Interviewer: The binder covers a patch of helices and loops, part hydrophobic and part acidic, on a response regulator receiver protein from Nitrososphaerota.

The target sequence is: MYNIPTAIVVDDDAETVSVFCEYLKILDVKVEGFGYNGKEAKELYVKFRPDIVFLDLVMPDYDGFYALEKIMQADPEANVVILTASHLDWYDQKRLEKMRPSKVILKPFDVDVVAELVDEHRKPLQRIRG

The starting minibinder, 65 residues long, is: SPEEEERRKRQEFMRFLRSLMRHLERHEERARASGKPDGPARLAHAQELYAKAESMLGEAEALEQ

A model of the two together, with the target as the first chain:
Amino acid sequence: MYNIPTAIVVDDDAETVSVFCEYLKILDVKVEGFGYNGKEAKELYVKFRPDIVFLDLVMPDYDGFYALEKIMQADPEANVVILTASHLDWYDQKRLEKMRPSKVILKPFDVDVVAELVDEHRKPLQRIRG
Amino acid sequence: SPEEEERRKRQEFMRFLRSLMRHLERHEERARASGKPDGPARLAHAQELYAKAESMLGEAEALEQ
């Protein structure tokens, strides 16, 4: 008896969002919303408080750094998984380290990584001792 | 350059789609073997996404030409 993990997906590429959301549904994840920029990511987070945020780092205007900052300000325990197209330069790496996302995955990635992350969230919260 | 960035994004998306198709093939095998009441629905869902991914991959490959 496991909770169905909830998620939101934010990436500026609509085709990526569409396919990624459908894949999560196959993994038995409830996709509560999706968006295309960091402002939408923050709005979706506050509205839904999902178990997992899948967040692209590189987006025009309101980017993934903006989103991560706002989400972590709203909920320091937020589970944000960053997806990014390339290795971060030194400055962006330092920014990201200070913000402490749950995980950083480089594009292109094998979708099995997502399945593993989702499976970790199917377990009851009792895996957190205390 | 803009052209190099667009090509890189397209190639990243193509690799993502190929990875997804491989995973969906394994998912279909498990759904067929499960014998669970929702197995046929899960199989159909995976087949639909596979077809969508295959179509998008073909379009992306055509742009690489």
């Amino acid at each position: 008896m496991y909770n169905i993990p909830t998620a939101i997906v934010v990436d500026d590429d609509a085709e990526t969002v569409s396919v990624f959301c459908e894949y999560l549904k196959i993994l038995d994840v409830k996709v509560e919303g999706f968006g295309y920029n960091g402002k939408e990511a923050k709005e979706l987070y506050v509205k839904f408080r999902p178990d997992i945020v899948f967040l692209d780092l590189v987006m025009p205007d309101y980017d993934g750094f903006y989103a991560l900052e706002k989400i972590m300000q709203a909920d320091p325990e937020a589970n944000v998984v960053i997806l990014t197209a390339s290795h971060l330069d030194w400055y962006d790496q330092k920014r990201l380290e200070k913000m402490r996302p749950s995980k950083v995955i480089l594009k292109p990635f094998d979708v099995d990584v997502v399945a593993e992350l989702v499976d970790e969230h199917r377990k009851p919260l009792q895996r957190i001792r205390g | 350059s803009p052209e190099e960035e667009e090509r890189r994004k397209r190639q990243e998306f193509m690799r993502f789609l190929r990875s997804l198709m491989r995973h969906l093939e394994r998912h279909e095998e498990r759904a067929r073997a499960s014998g669970k009441p929702d197995g046929p629905a899960r199989l159909a869902h995976a087949q639909e996404l596979y077809a969508k991914a295959e179509s998008m991959l073909g379009e992306a490959e055509a742009l690489e030409q």

How do they meet?

Designer: Binder helix 1 sets Phe16 against target Val19, Phe20, Phe109 and Val111, while helix 2 runs along the target from Glu15 to Asp28. All structures and binding changes here are a computational model's predictions, not measurements.

Interviewer: Each round mutates the running best. What does R8W do, in helix 1?

Designer: Predicted binding is about the same, so it is not kept. Binder Arg8 has no stable partner, and tryptophan only grazes target His87.

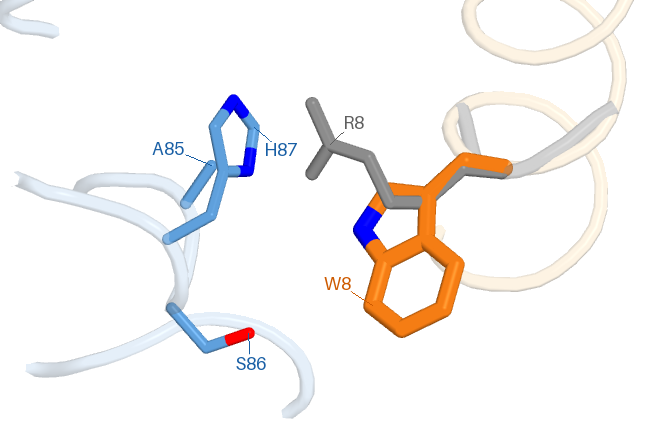
R8W near target Ala85, Ser86 and His87, with the old side chain gray, the new one orange and target residues blue. Here and below, any dashes link polar atoms that lie close in one sampled model; a bond that most other predictions lack is treated as absent in the text.

Interviewer: And R8P+R42W?

Designer: The pair is predicted to impair binding. In helix 2, tryptophan keeps Arg42's hydrogen bond to the target Ile26 backbone but loses its salt bridge to target Asp28. Proline makes no lasting contact and may strain helix 1, so either mutation could be responsible.

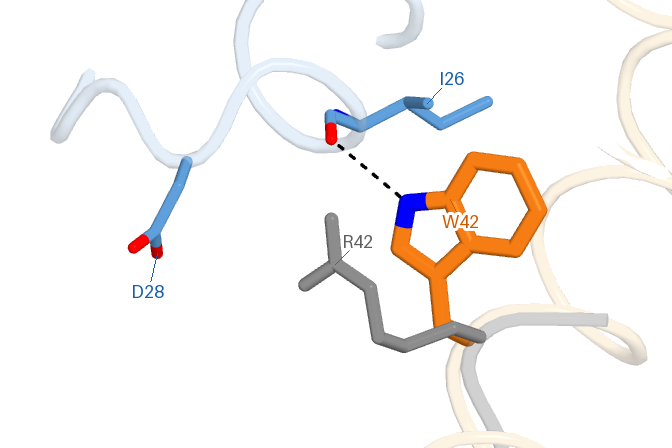
R42W beside target Ile26 and Asp28.

Interviewer: What about S19R?

Designer: It is predicted to impair binding. Binder Ser19 hydrogen-bonds to target Asp110 and the Val111 backbone, whereas arginine merely brushes that loop. A small hydroxyl apparently fits better than a long cation, even beside an acid.

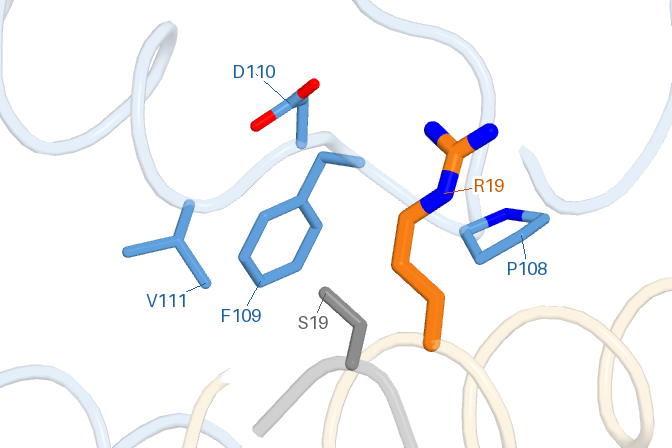
S19R beside target Pro108, Phe109, Asp110 and Val111.

Interviewer: How does M56D fare, in helix 2?

Designer: The prediction is impaired binding. Binder Met56 lies against target Glu15 and Val19; aspartate hardly reaches Val19, and binder Lys52 loses its hydrogen bond to target Ser18. A short acid probably covers less surface and may repel Glu15.

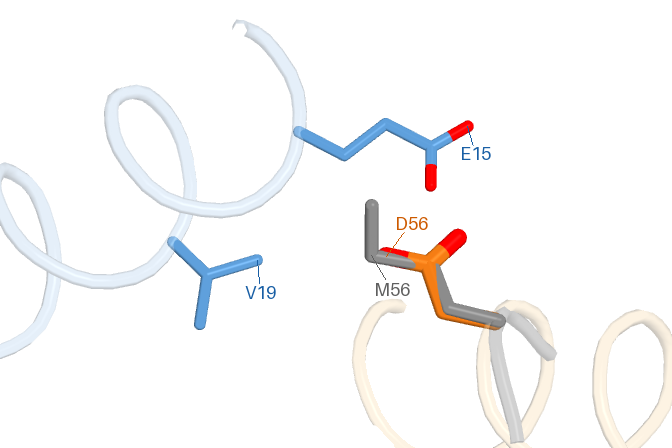
M56D beside target Glu15 and Val19.

Interviewer: What happens with R8Y+L49K?

Designer: They are predicted to impair binding severely. Binder Leu49 rests against target Glu22, Tyr23 and Ile26, where burying a charge could be costly. But the mutant cannot be placed reliably on the target, so its contacts offer no explanation.

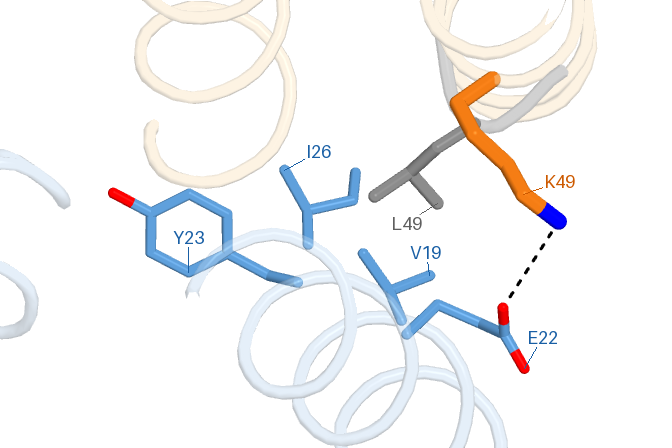
L49K with target Val19, Glu22, Tyr23 and Ile26.

Interviewer: And S19L+L49V?

Designer: This pair is also predicted to impair binding greatly. Leucine forfeits binder Ser19's hydrogen bonds, and valine keeps target Glu22 and Ile26 but misses Tyr23. Given S19R, I suspect the lost serine, though this round cannot separate them.

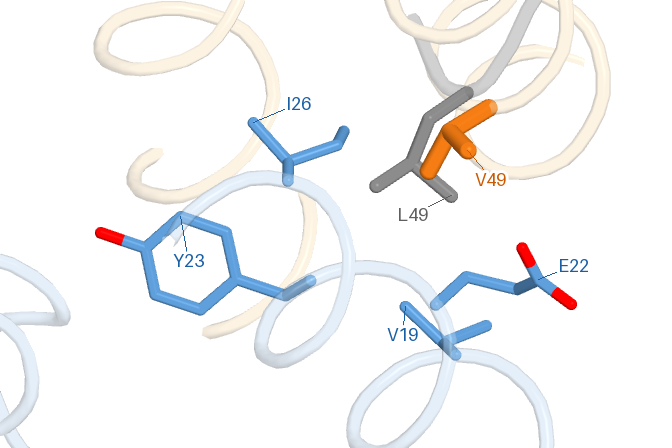
L49V with target Val19, Glu22, Tyr23 and Ile26.

Interviewer: What does A46Y do?

Designer: It is predicted to impair binding sharply. Tyrosine leans on target Ile26, which alanine only skims, but binder His27 loses Ile26 and binder His45 loses target Lys25. The ring seems to crowd out its neighbours.

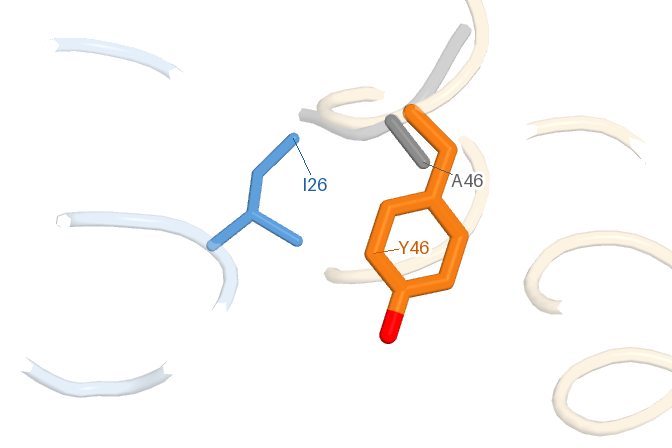
A46Y beside target Ile26.

Interviewer: Back in helix 1, what about F13H?

Designer: Predicted binding is strongly impaired. Binder Phe13 covers target Glu15 and Thr16, while histidine makes only glancing contact with Asp13 and Thr16. Polar residues have carbon surfaces too, which a smaller, more polar ring probably covers poorly.

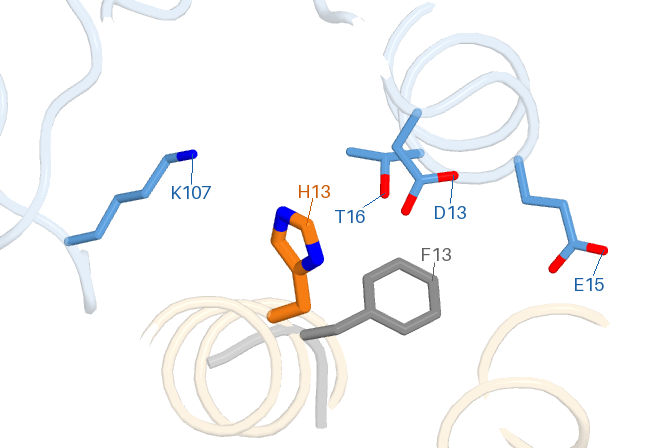
F13H among target Asp13, Glu15, Thr16 and Lys107.

Interviewer: And F13M+H23Y?

Designer: Predicted binding holds level, so the starting design remains the running best. Methionine preserves the contacts with target Glu15 and Thr16. The new tyrosine gives up binder His23's hydrogen bonds to target Tyr23 and Asp112 but reaches Leu27, so gains and losses may cancel.

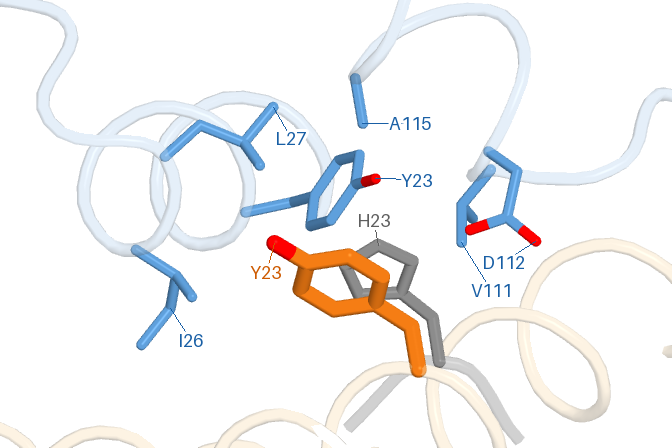
H23Y among target Tyr23, Leu27, Val111 and Asp112.

Interviewer: How does L20V fare?

Designer: It is predicted to improve binding and becomes the running best. Binder Leu20 meets only target Tyr23, whereas valine nestles among Val19, Tyr23 and Val111. Binder Phe16 also gains target Thr16, and binder Leu49 gains target Val19, suggesting that the shorter side chain lets both helices settle closer.

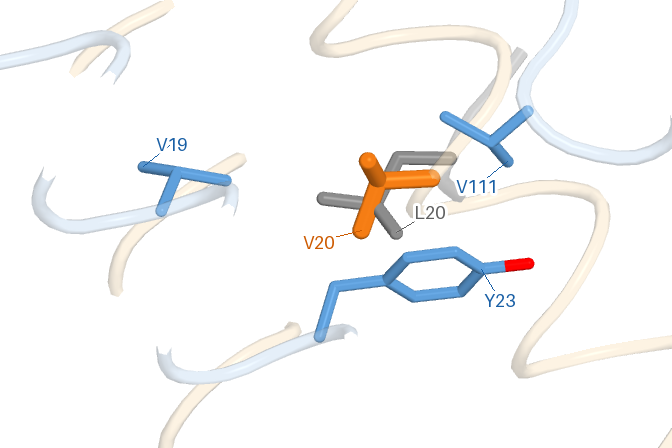
L20V among target Val19, Tyr23 and Val111.

Interviewer: What about F13Q+R22H?

Designer: Together they are predicted to impair binding. Glutamine loosens the contact with target Glu15 and Thr16, and histidine loses binder Arg22's salt bridge to target Asp110. Either loss could matter.

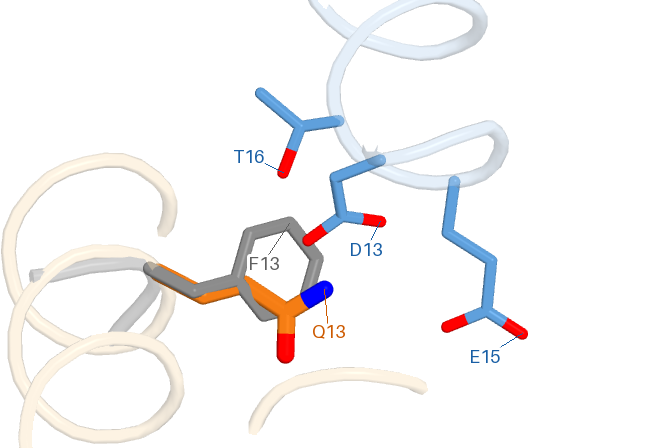
F13Q beside target Asp13, Glu15 and Thr16.

Interviewer: And K9H+H45T?

Designer: Little change in binding is predicted, and neither is kept. Binder position 9 trades a salt bridge with target Asp12 for a hydrogen bond with Asp13. Threonine retains target Ile26 but drops binder His45's contact with target Lys25 and its hydrogen bond to Glu22.

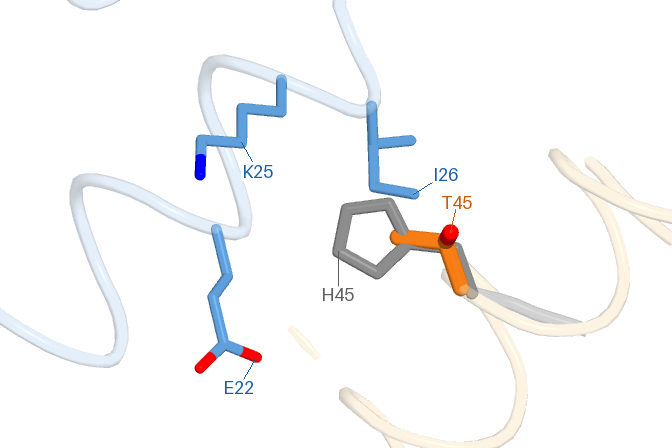
H45T beside target Glu22, Lys25 and Ile26.

Interviewer: What does H45R do alone?

Designer: It leaves predicted binding about where it is, so histidine stays. Arginine likewise holds only target Ile26, suggesting that this position's contacts with Glu22 and Lys25 are dispensable.

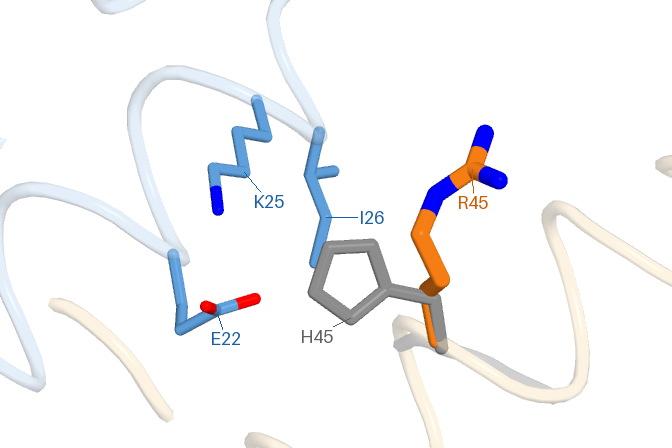
H45R beside target Glu22, Lys25 and Ile26.

Interviewer: What happens with E12K+R42N?

Designer: They are predicted to impair binding heavily. Reversing the charge moves binder position 12 from target Lys107 to Ala85. Asparagine, probably too short, loses the bonds to target Asp28 and the Ile26 backbone, and binder Arg22 and His45 lose contacts too. Both rounds replacing Arg42 fare worse, but neither isolates it.

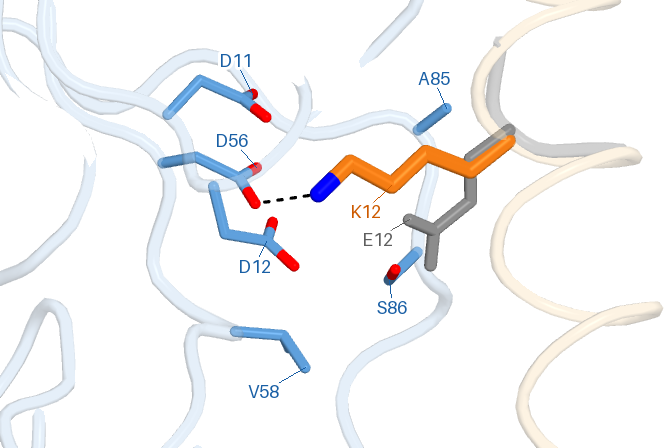
E12K, with the old binder laid onto the new pose, near target Asp11, Asp12, Asp56 and Ala85.

Interviewer: And R15H+H23S?

Designer: These are predicted to improve binding, and both join the running best. Binder His15 adds target Phe109 to the Pro108 contact that arginine makes. Serine lets go of target Val111 but still hydrogen-bonds to Tyr23, and its small size may be what lets binder His27 reach target Ile26 and Leu27. The credit cannot be divided.

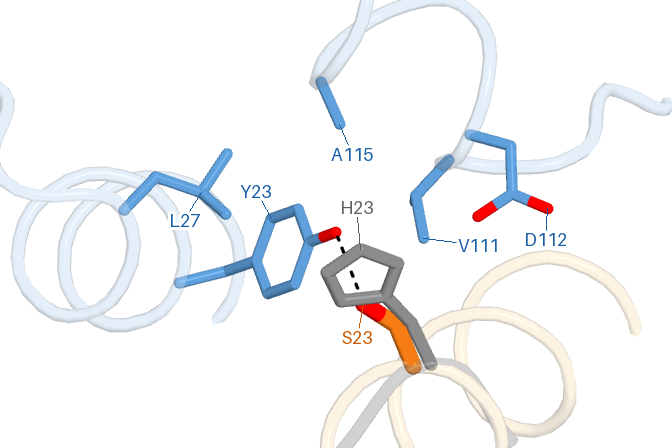
H23S among target Tyr23, Leu27, Val111 and Asp112.

Interviewer: How about L43V+L49T?

Designer: The combination is predicted to improve binding and is carried forward. Binder position 43 has no lasting target contact either way. Threonine keeps target Glu22 and Ile26 while releasing Val19 and Tyr23, which binder Lys52 and Leu24 respectively pick up. That rearrangement may help, although binder Lys9 loses its salt bridge.

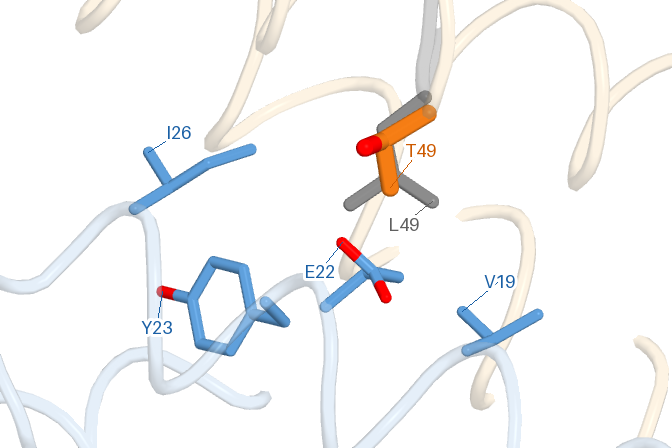
L49T with target Val19, Glu22, Tyr23 and Ile26.

Interviewer: What does P2R+T49L do?

Designer: Predicted binding hardly moves, so the running best stands. Binder position 2 stays out of the interface, while leucine regains target Val19 and Tyr23 and binder Lys52 loses Val19. This cautions against crediting threonine alone for the previous gain, which the contacts do not fully explain.

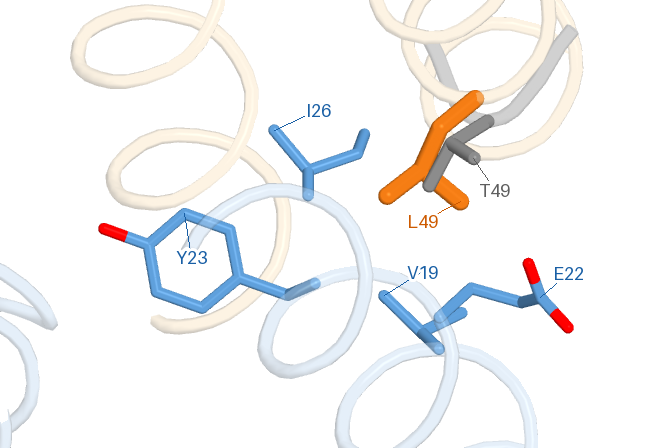
T49L with target Val19, Glu22, Tyr23 and Ile26.

Interviewer: And F13Y+F16Y?

Designer: The added hydroxyls are predicted to impair binding. Binder Tyr13 exchanges its snug fit against target Glu15 and Thr16 for a hydrogen bond to Glu15. Binder Tyr16 keeps its neighbours and adds hydrogen bonds to the target backbone at Thr16 and Phe20. Those bonds may not repay the cost of burying polar groups, though either position could be responsible.

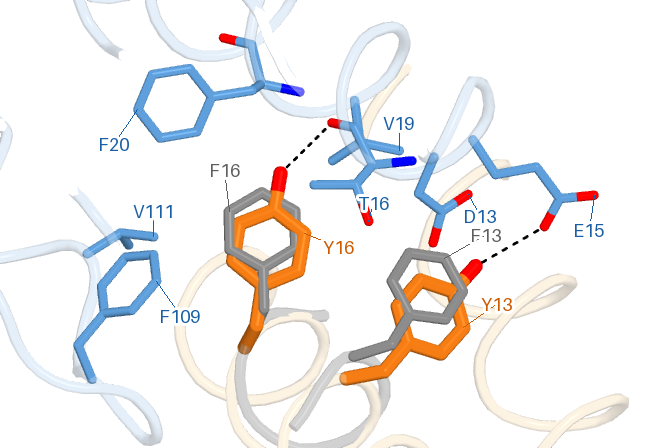
F13Y+F16Y among target Glu15, Thr16, Val19, Phe20, Phe109 and Val111.

Interviewer: Which design comes out best?

Designer: The one carrying R15H+L20V+H23S+L43V+L49T, which together are predicted to improve binding greatly over the start.

Its sequence is: SPEEEERRKRQEFMHFLRSVMRSLERHEERARASGKPDGPARVAHAQETYAKAESMLGEAEALEQ

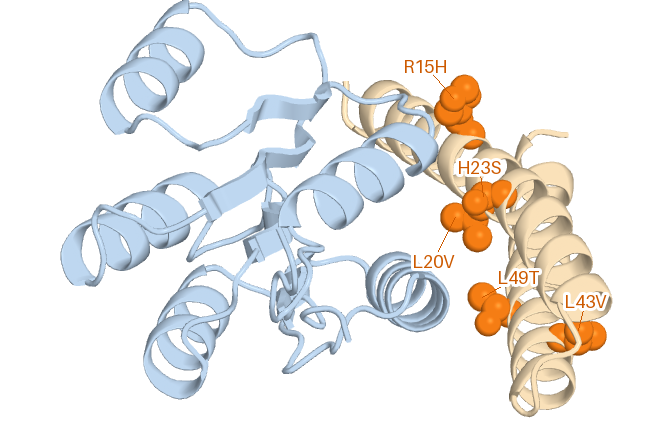
The whole final complex, with the target pale blue, the binder pale orange and side chains that differ from the start as orange spheres.

Interviewer: What does this target want from a binder?

Designer: The predictions favor a close-fitting hydrophobic centre: binder Phe16 and a compact Val20 against target Val19 and Val111, with nonpolar side chains at binder positions 13 and 56 beside target Glu15. Around it they favor small hydrogen-bonding residues, with binder Ser19 at the target Val111 backbone and binder Ser23, introduced alongside His15, at target Tyr23. Binder Arg42, paired with target Asp28, appears worth keeping. Binder position 49 accepts leucine or threonine, and 45 tolerates change.

They disfavor bulk at binder positions 19 and 46, polar replacements at 13, an acid at 56 and possibly a charge at 49. An added contact or hydrogen bond is not enough when the surrounding fit suffers.